Nanobody edits against a LysR family transcriptional regulator

This site posed a problem of mixed chemistry: a mostly helical surface where acidic and basic side chains lay among small nonpolar residues and a tyrosine. A binder had to cover the nonpolar parts without stranding the charges beside them. The target was a LysR family transcriptional regulator from Pseudomonadota, possibly a single domain of it, and the binder was a 124-residue nanobody. All structures and outcomes here were predicted by computation, and none was measured.

Target sequence: MDRFLSIEAFVRVAETRSFAEAARQLGVTNSVVTHRVQQLERFIEAPLFHRSTRHVRLSEVGETYYKQCAEAVCMLTDLTAPMRG

Starting nanobody: QVQLVESGGGLVQAGDSLRVSCAGSGFAFRLYIMGWFRQAPGKEREFVASIFPAGVTDYADSVRGRFTISRDNAESMMYLQMNSLKPEDTAVYYCAASSDVSTPLTRPEDVDYWGQGTQVTVSS

Structure prediction before any mutation:
């Protein structure tokens, strides 16, 4: 459960390039988004974003993990999409 | 073999709506940033809209609020719904794809693959 929310938060930050905008789109606080991303970084034992930049940028590990995470999010969205003929 | 095929262009009146589509094949569509660019006669190709794999969008200021980009990853399709069309929107519309997910797709030089284009003509 927490793992999916952390992946969702990570993907949204990666695509918006902003923790604040990701929080706005997900309907949660900035601190919740930050916490979810940090949980994911602890799980994989690697940073997903560059730590020393003002601009939000994926790390090399972050780019690889994003591709895997985005695919997983797309698959779940497809399974829950309305059935139409 | 990578292909991007646009469809849905045509002649419409100012104020009308039109939807253009792009079908992608030969690459992992769901992992690419997809976008629309347009080129009017005598002008340079310009950014219209882009959409990331999980659905985050960007728009040029000239179309924001009137155009809506969307994608269907399961069918490898991208769409542009164009509402409140103006004569200034007359152009060839190009489907574009980029594998560089670290940067929004807003510049022609960042595009990996282009479609052949579909003509949209808006008469006054």
């Amino acid at each position: 459960m927490d793992r999916f929310l952390s992946i969702e938060a990570f993907v949204r930050v990666a695509e918006t390039r902003s923790f604040a905008e990701a929080a706005r789109q997900l309907g949660v606080t900035n601190s919740v988004v930050t916490h979810r991303v940090q949980q994911l970084e602890r799980f994989i034992e690697a940073p997903l974003f560059h730590r020393s930049t003002r601009h939000v940028r994926l790390s090399e590990v972050g780019e690889t993990y994003y591709k895997q995470c985005a695919e997983a999010v797309c698959m779940l969205t497809d399974l829950t999409a309305p059935m139409r003929g | 073999q990578v292909q991007l095929v646009e469809s849905g262009g045509g002649l419409v009146q100012a104020g009308d709506s039109l939807r253009v589509s792009c079908a992608g094949s030969g690459f992992a569509f769901r992992l690419y940033i997809m976008g629309w660019f347009r080129q009017a006669p005598g002008k340079e190709r310009e950014f219209v809209a882009s959409i990331f794999p999980a659905g985050v969008t960007d728009y040029a200021d000239s179309v924001r609020g009137r155009f809506t980009i969307s994608r269907d990853n399961a069918e490898s399709m991208m769409y542009l719904q164009m509402n409140s069309l103006k004569p200034e929107d007359t152009a060839v519309y190009y489907c574009a794809a980029s594998s560089d997910v670290s940067t929004p797709l807003t510049r022609p030089e960042d595009v990996d693959y282009w479609g052949q284009g579909t003509q949209v003509t808006v008469s006054s």

Numbering ran sequentially along each chain, not by an antibody scheme. At the start, the binder's CDR2 met target Glu15 through backbone hydrogen bonds from Ala54, Gly55 and Val56, with Phe52 alongside. Binder Pro53 and Val101 rested on target Tyr66, binder Pro104 lay against target Arg17, and binder Arg30 formed a salt bridge with target Glu71. Every edit was made in the binder, and each mutant was built from and compared with the best design so far, the incumbent.

As far as predicted binding went, p.Val56Lys/p.Pro104Asp was highly detrimental. Val56 in CDR2 had sat against target Glu15 and Thr16, and Pro104 in CDR3 against Arg17. Each new charge was opposite to that of a target neighbour, yet the mutant had no reliable pose, and neither edit could be blamed individually.

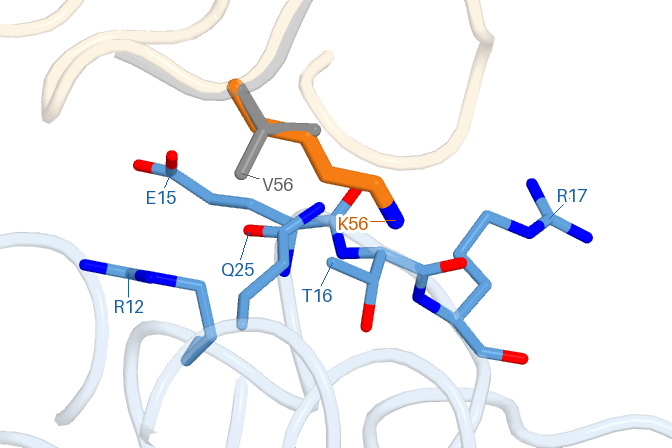
Binder p.Val56Lys overlaid on the earlier pose near target Glu15, Thr16 and Arg17, with the old side chain gray, the new one orange and target residues blue. Only one of the repeated predictions is pictured each time, with dashes for its possible hydrogen bonds; the discussion ignores those that don't recur across predictions.

The thing to know about p.Leu31Asp was that it weakened the predicted interaction. Leu31 in CDR1 had only grazed target Lys67 and Glu71, and the aspartate made no lasting contact. Its shorter reach, or repulsion from Glu71, may have outweighed any attraction to Lys67.

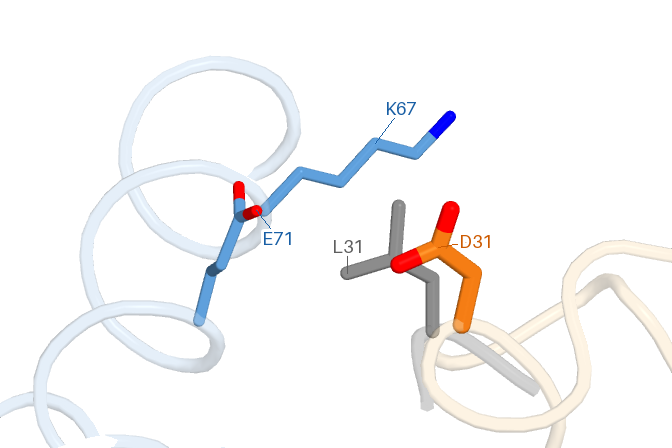
Binder p.Leu31Asp beside target Lys67 and Glu71.

The computed call for p.Val56Ile/p.Ser102His was that binding fell steeply. The edits enlarged the valine on target Glu15 and Thr16 and a CDR3 serine that had just brushed Glu63. No dependable pose emerged to show which mattered.

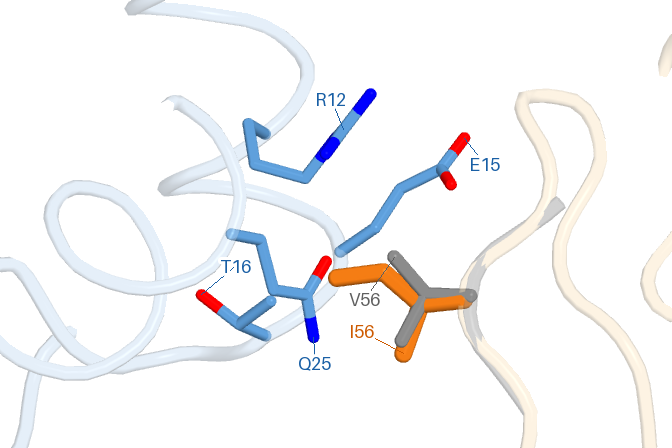
Binder p.Val56Ile overlaid on the earlier pose near target Glu15 and Thr16.

Swapped into the incumbent, p.Gly55Ala/p.Pro104Ile impaired modelled binding. Ile104 lay on target Arg17 as the proline had, but the backbone hydrogen bonds to Glu15 from binder positions 55 and 56 both disappeared. Glycine permits turns that alanine strains, so CDR2 may have been distorted, though the edits were not separated.

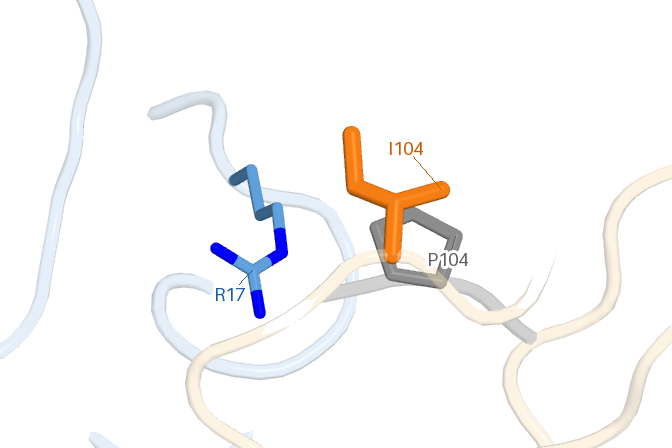
Binder p.Pro104Ile beside target Arg17.

Modelling suggested that, upon p.Val56Ile alone, the binder lost much of its affinity. A single added methylene beside target Glu15 and Thr16 left no trustworthy pose. This edit was thus enough to account for the earlier result with His102, although the contacts did not reveal why.

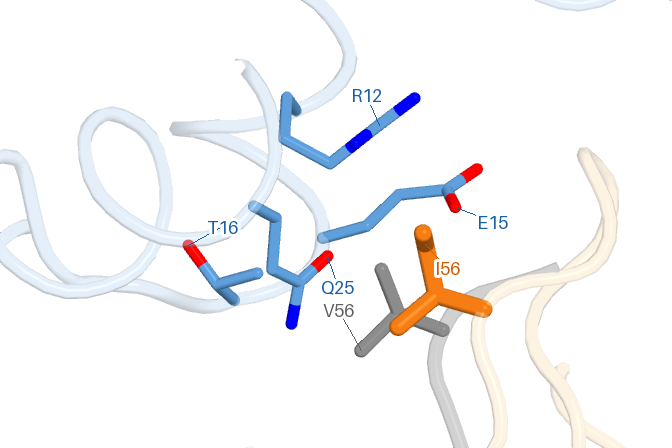
Binder p.Val56Ile near target Arg12, Glu15, Thr16 and Gln25.

Per the model, binding after p.Phe52Trp moved upward. Phe52 in CDR2 had covered only target Glu15, whereas the tryptophan also reached Arg17. Its broad indole ring probably offered a good face for both the glutamate's methylenes and the arginine's flat cationic group. This mutant became the incumbent.

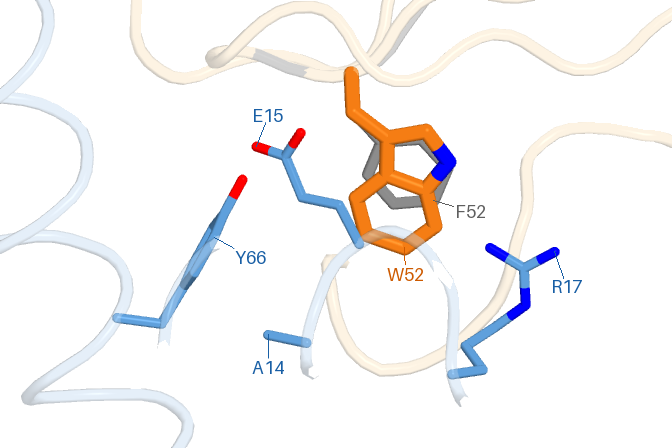
Binder p.Phe52Trp beside target Glu15 and Arg17.

For predicted binding, p.Pro53Arg/p.Val101Leu was severely detrimental. Both original residues had leaned on target Tyr66, and with longer side chains no credible pose remained. Crowding at the tyrosine or a misplaced charge could have been responsible.

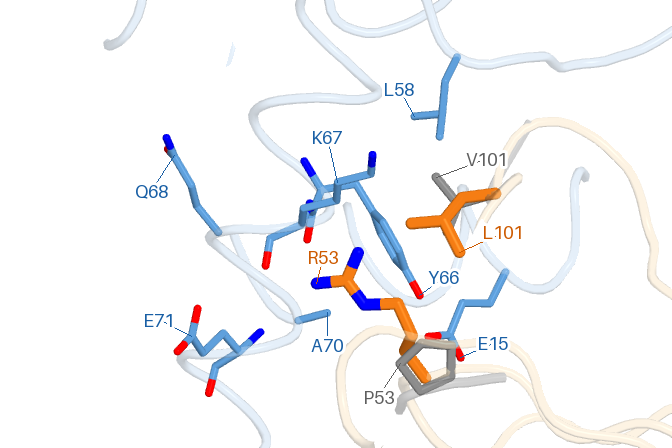
Binder p.Pro53Arg/p.Val101Leu overlaid on the earlier pose near target Glu15, Tyr66 and Lys67.

The point about p.Trp52Met/p.Ser102Ile was that it greatly weakened the modelled interaction. A flexible chain replaced the ring spanning target Glu15 and Arg17, and a branched hydrocarbon replaced the serine near Glu63. The complex could not be placed with confidence, and the two effects stayed entangled.

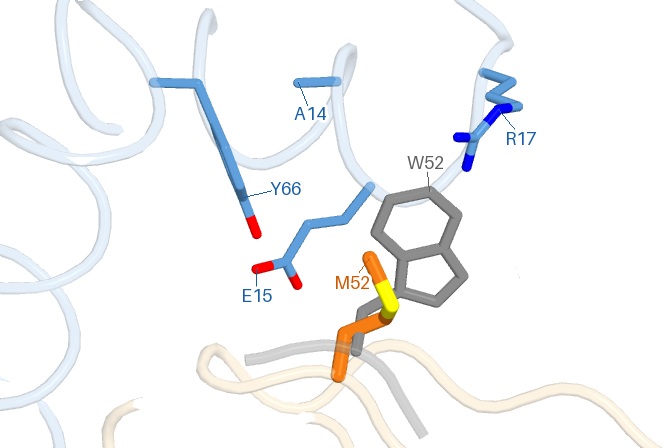
Binder p.Trp52Met near target Glu15 and Arg17.

For p.Trp52Tyr/p.Val56Tyr, the prediction had binding far down. Tyr56 preserved the valine's contacts with target Glu15 and Thr16, but Tyr52 touched only Glu15. Binder Asp58 also lost a salt bridge to target Arg17, and binder Arg30 no longer lay against Glu71. Weaker engagement of Arg17 was a plausible cause, without singling out either edit.

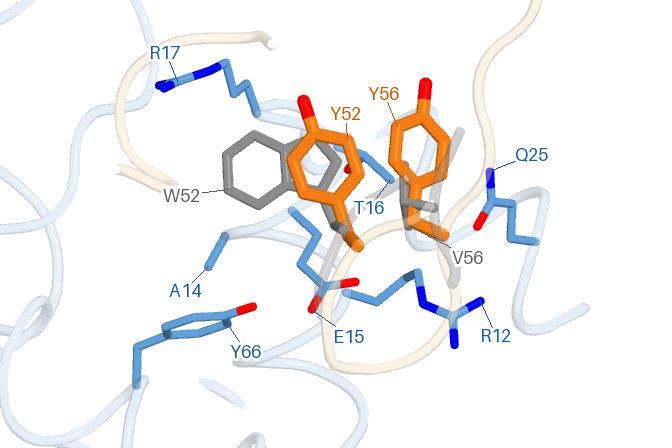
Binder p.Trp52Tyr/p.Val56Tyr beside target Glu15, Thr16 and Arg17.

Introduced into the incumbent, p.Trp52Asn badly impaired predicted binding. The contacts with target Glu15 and Arg17 gave way to an unresolved pose. A small amide could in principle hydrogen-bond to either residue, so the result suggested that broad ring surface mattered more here.

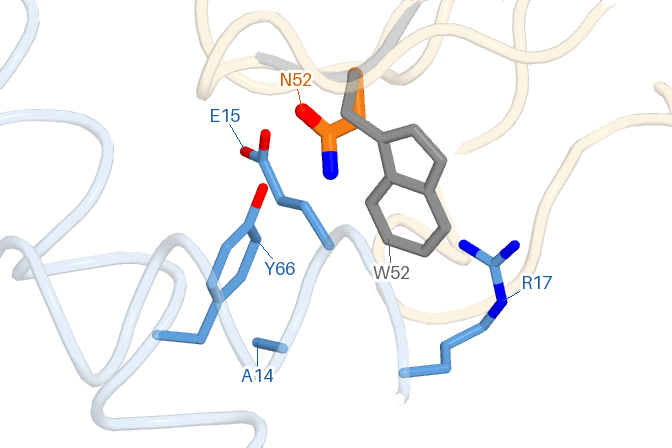
Binder p.Trp52Asn overlaid on the earlier pose near target Glu15 and Arg17.

In the modelling, p.Trp52His/p.Ala54Ser cost the binder a great deal of affinity. A smaller, more polar ring took over beside target Glu15 and Arg17, and a hydroxyl was added where binder Ala54 had bonded to Glu15 through its backbone. No reliable pose resulted. This fitted a preference for a large ring at 52, though the serine may have contributed.

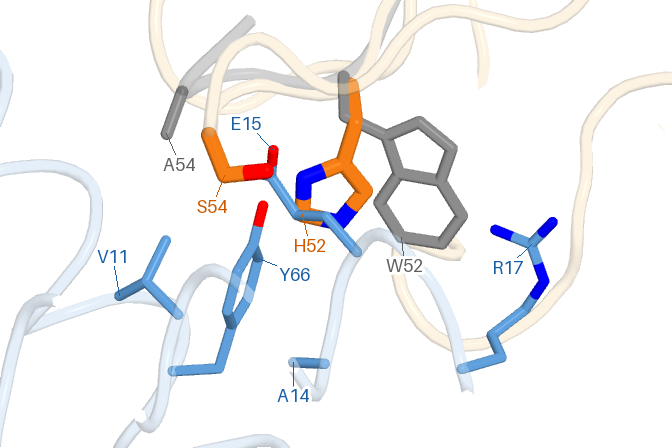
Binder p.Trp52His/p.Ala54Ser overlaid on the earlier pose near target Val11, Glu15 and Arg17.

After p.Pro53Leu/p.Ala54Phe, computed binding rose relative to the incumbent. Leu53 stayed on target Tyr66 and added a backbone hydrogen bond to Glu15, plausibly using the amide hydrogen that proline lacks. Phe54 kept the alanine's backbone bond and nestled among target Val11, Glu15, Tyr66, Cys69, Ala70 and Val73, a largely nonpolar pocket suited to a phenyl ring.

Elsewhere, binder Arg30 left target Glu71 for Cys74, and binder Trp52 lost contact with Arg17. Binder Leu31 reached target Ala70, and binder Ser99 gained a backbone hydrogen bond to Lys67. Both edits entered the incumbent, with the credit undivided.

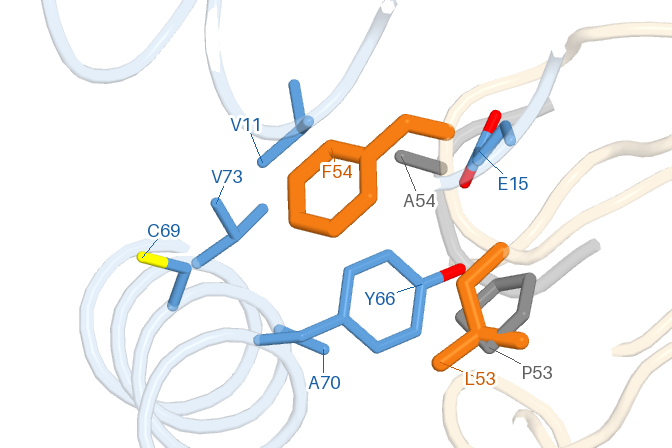
Binder p.Pro53Leu/p.Ala54Phe among target Val11, Glu15, Tyr66, Cys69, Ala70 and Val73.

Where predicted binding was concerned, p.Ser102Trp was strongly detrimental. The indole pressed against target Glu63, which the serine had hardly reached, while binder Ser99 lost its bond to Lys67. The ring may have displaced CDR3 or shielded the carboxylate from water without compensating it.

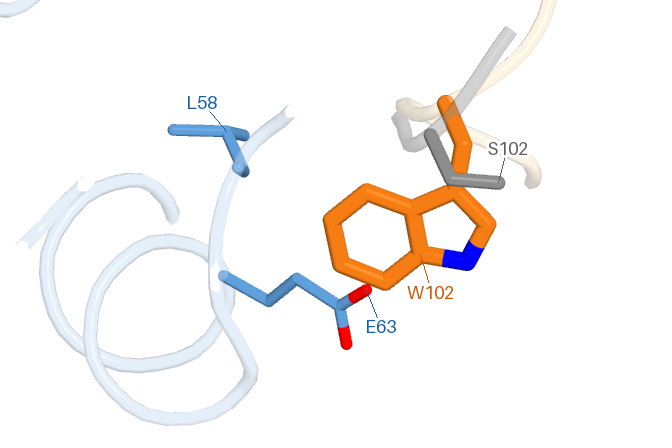
Binder p.Ser102Trp beside target Leu58 and Glu63.

What mattered about p.Leu53Ile/p.Val101Ser was that it sharply weakened the computed interaction. Ile53 kept the backbone bond to target Glu15 but shifted from Tyr66 to Ala70. Val101 had by then spanned target Glu63, Tyr66 and Lys67, whereas the serine touched only Tyr66. The bond from binder Ser99 to Lys67 was lost too. A new salt bridge from binder Arg30 to target Asp78 apparently could not offset the thinner nonpolar cover.

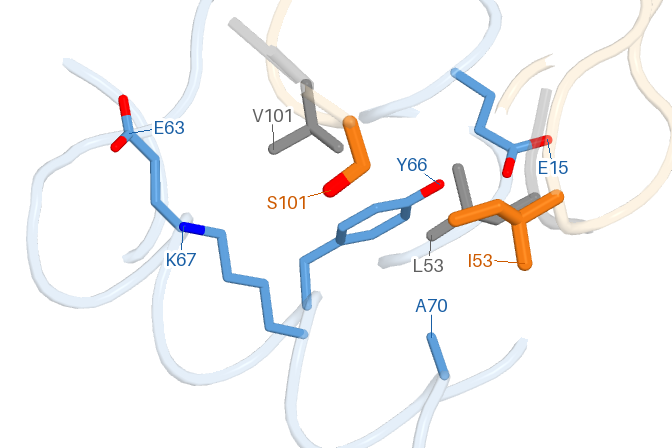
Binder p.Leu53Ile/p.Val101Ser near target Glu63, Tyr66, Lys67 and Ala70.

The modelled call for p.Phe54Trp was that binding went down. The tryptophan met the same pocket residues as the phenylalanine and kept its backbone bond to target Glu15, but neighbouring binder Gly55 lost its own. The larger ring may have overfilled the pocket and nudged the loop.

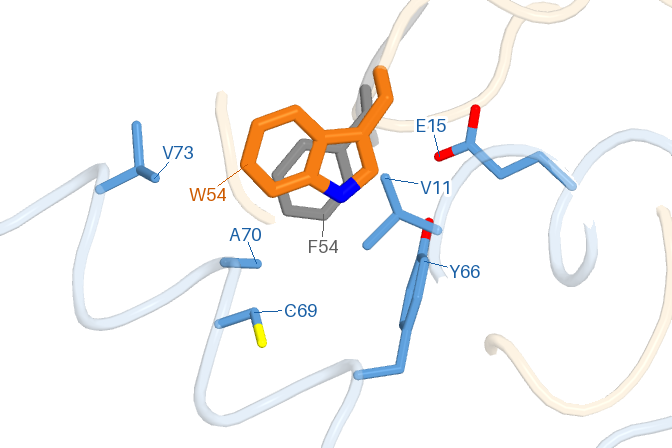
Binder p.Phe54Trp among target Val11, Glu15, Tyr66, Cys69, Ala70 and Val73.

Placed in the incumbent, p.Thr57Ala/p.Ser102Asn boosted predicted binding. Binder position 57 in CDR2 made no steady contact before or after. Asn102 went well beyond the serine's light touch, fitting against target Arg57, Leu58 and Glu63. It made a backbone hydrogen bond with Arg57 and further hydrogen bonds to the Leu58 backbone and to Glu63, as suited an amide that can both donate and accept.

Binder Trp52 regained target Arg17 and binder Leu53 reached Ala70, while the backbone bonds from binder Gly55 and Ser99 lapsed. The contacts pointed to Asn102, but an indirect effect of Ala57 was not excluded. Both edits were carried forward.

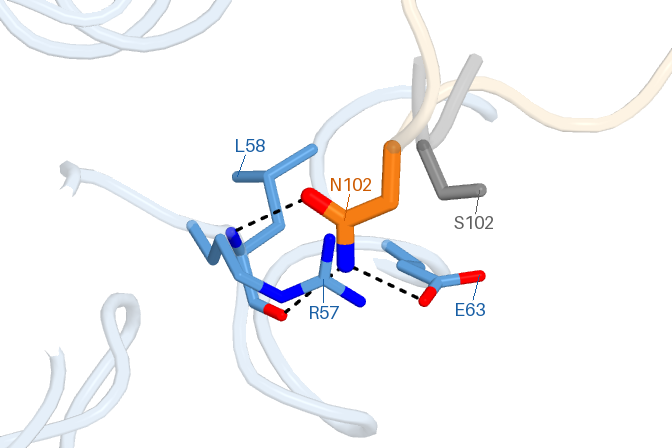
Binder p.Ser102Asn beside target Arg57, Leu58 and Glu63.

Modelling indicated that, upon p.Leu53Asn, the binder suffered a large loss of affinity. Leu53 had covered target Tyr66 and Ala70, with backbone bonds to Glu15 and Tyr66. The asparagine still bonded to both and touched Tyr66, but no longer covered Ala70. A polar amide of similar size was seemingly a poor substitute for hydrocarbon here.

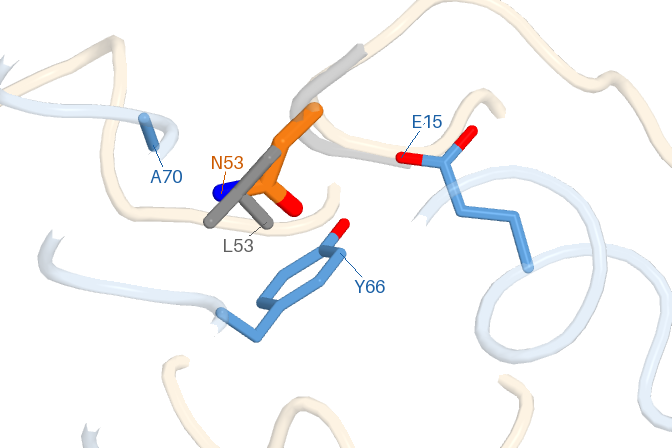
Binder p.Leu53Asn beside target Glu15, Tyr66 and Ala70.

According to the model, p.Asn102Ile moved binding downward. The isoleucine rested only on target Glu63 and made none of the asparagine's hydrogen bonds. Binder Trp52, Leu53 and Val101 lost their contacts with target Arg17, Ala70 and Glu63, respectively. Binder Gly55 recovered its bond to Glu15 and binder Arg30 reached Val73, but the polar network appeared to be worth more.

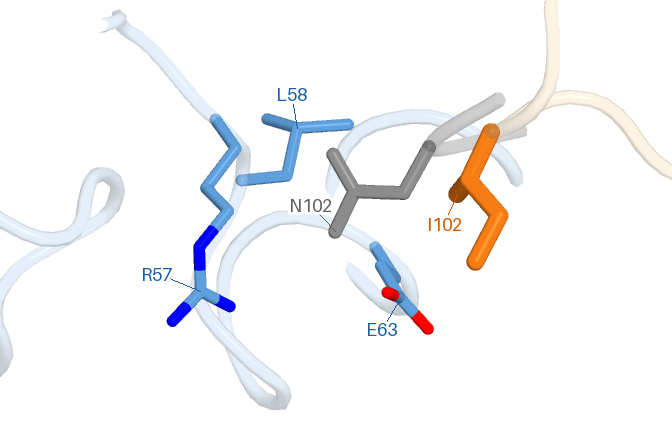
Binder p.Asn102Ile beside target Arg57, Leu58 and Glu63.

The best design overall carried p.Phe52Trp/p.Pro53Leu/p.Ala54Phe/p.Thr57Ala/p.Ser102Asn. It was predicted to bind far better than the starting nanobody, with a confidently modelled interface.

Final nanobody: QVQLVESGGGLVQAGDSLRVSCAGSGFAFRLYIMGWFRQAPGKEREFVASIWLFGVADYADSVRGRFTISRDNAESMMYLQMNSLKPEDTAVYYCAASSDVNTPLTRPEDVDYWGQGTQVTVSS

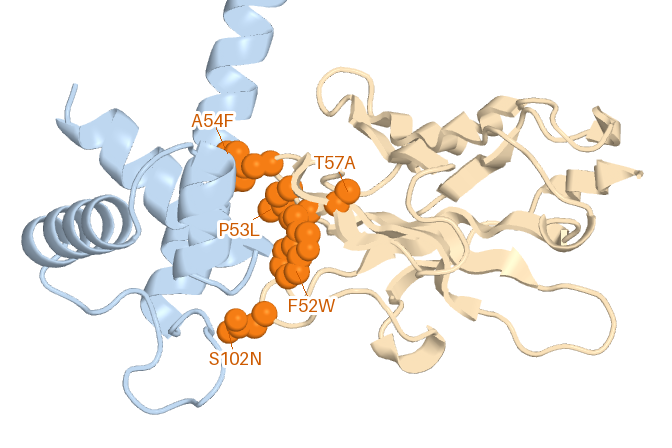
The whole final complex, with the target pale blue, the binder pale orange and side chains that differ from the start as orange spheres.

The predictions favoured a binder whose CDR2 backbone hydrogen-bonded to target Glu15 while its side chains covered the surrounding surface. That meant tryptophan at 52 across Glu15 and Arg17, leucine at 53 over Tyr66 and Ala70, and phenylalanine at 54 in the pocket by Val11 and Val73. In CDR3 they favoured valine at 101 against Tyr66 and a compact amide at 102 for target Arg57, Leu58 and Glu63. Binder Arg30, Leu31, Val56, Asp58 and Pro104 completed the interface.

The single edits argued against aspartate at 31, asparagine at 52 or 53, tryptophan at 54, isoleucine at 56, and tryptophan or isoleucine at 102. Paired edits suggested, less firmly, leaving Gly55 and Val101 alone. No mutant that introduced a charge improved predicted binding, despite the many charges on this target.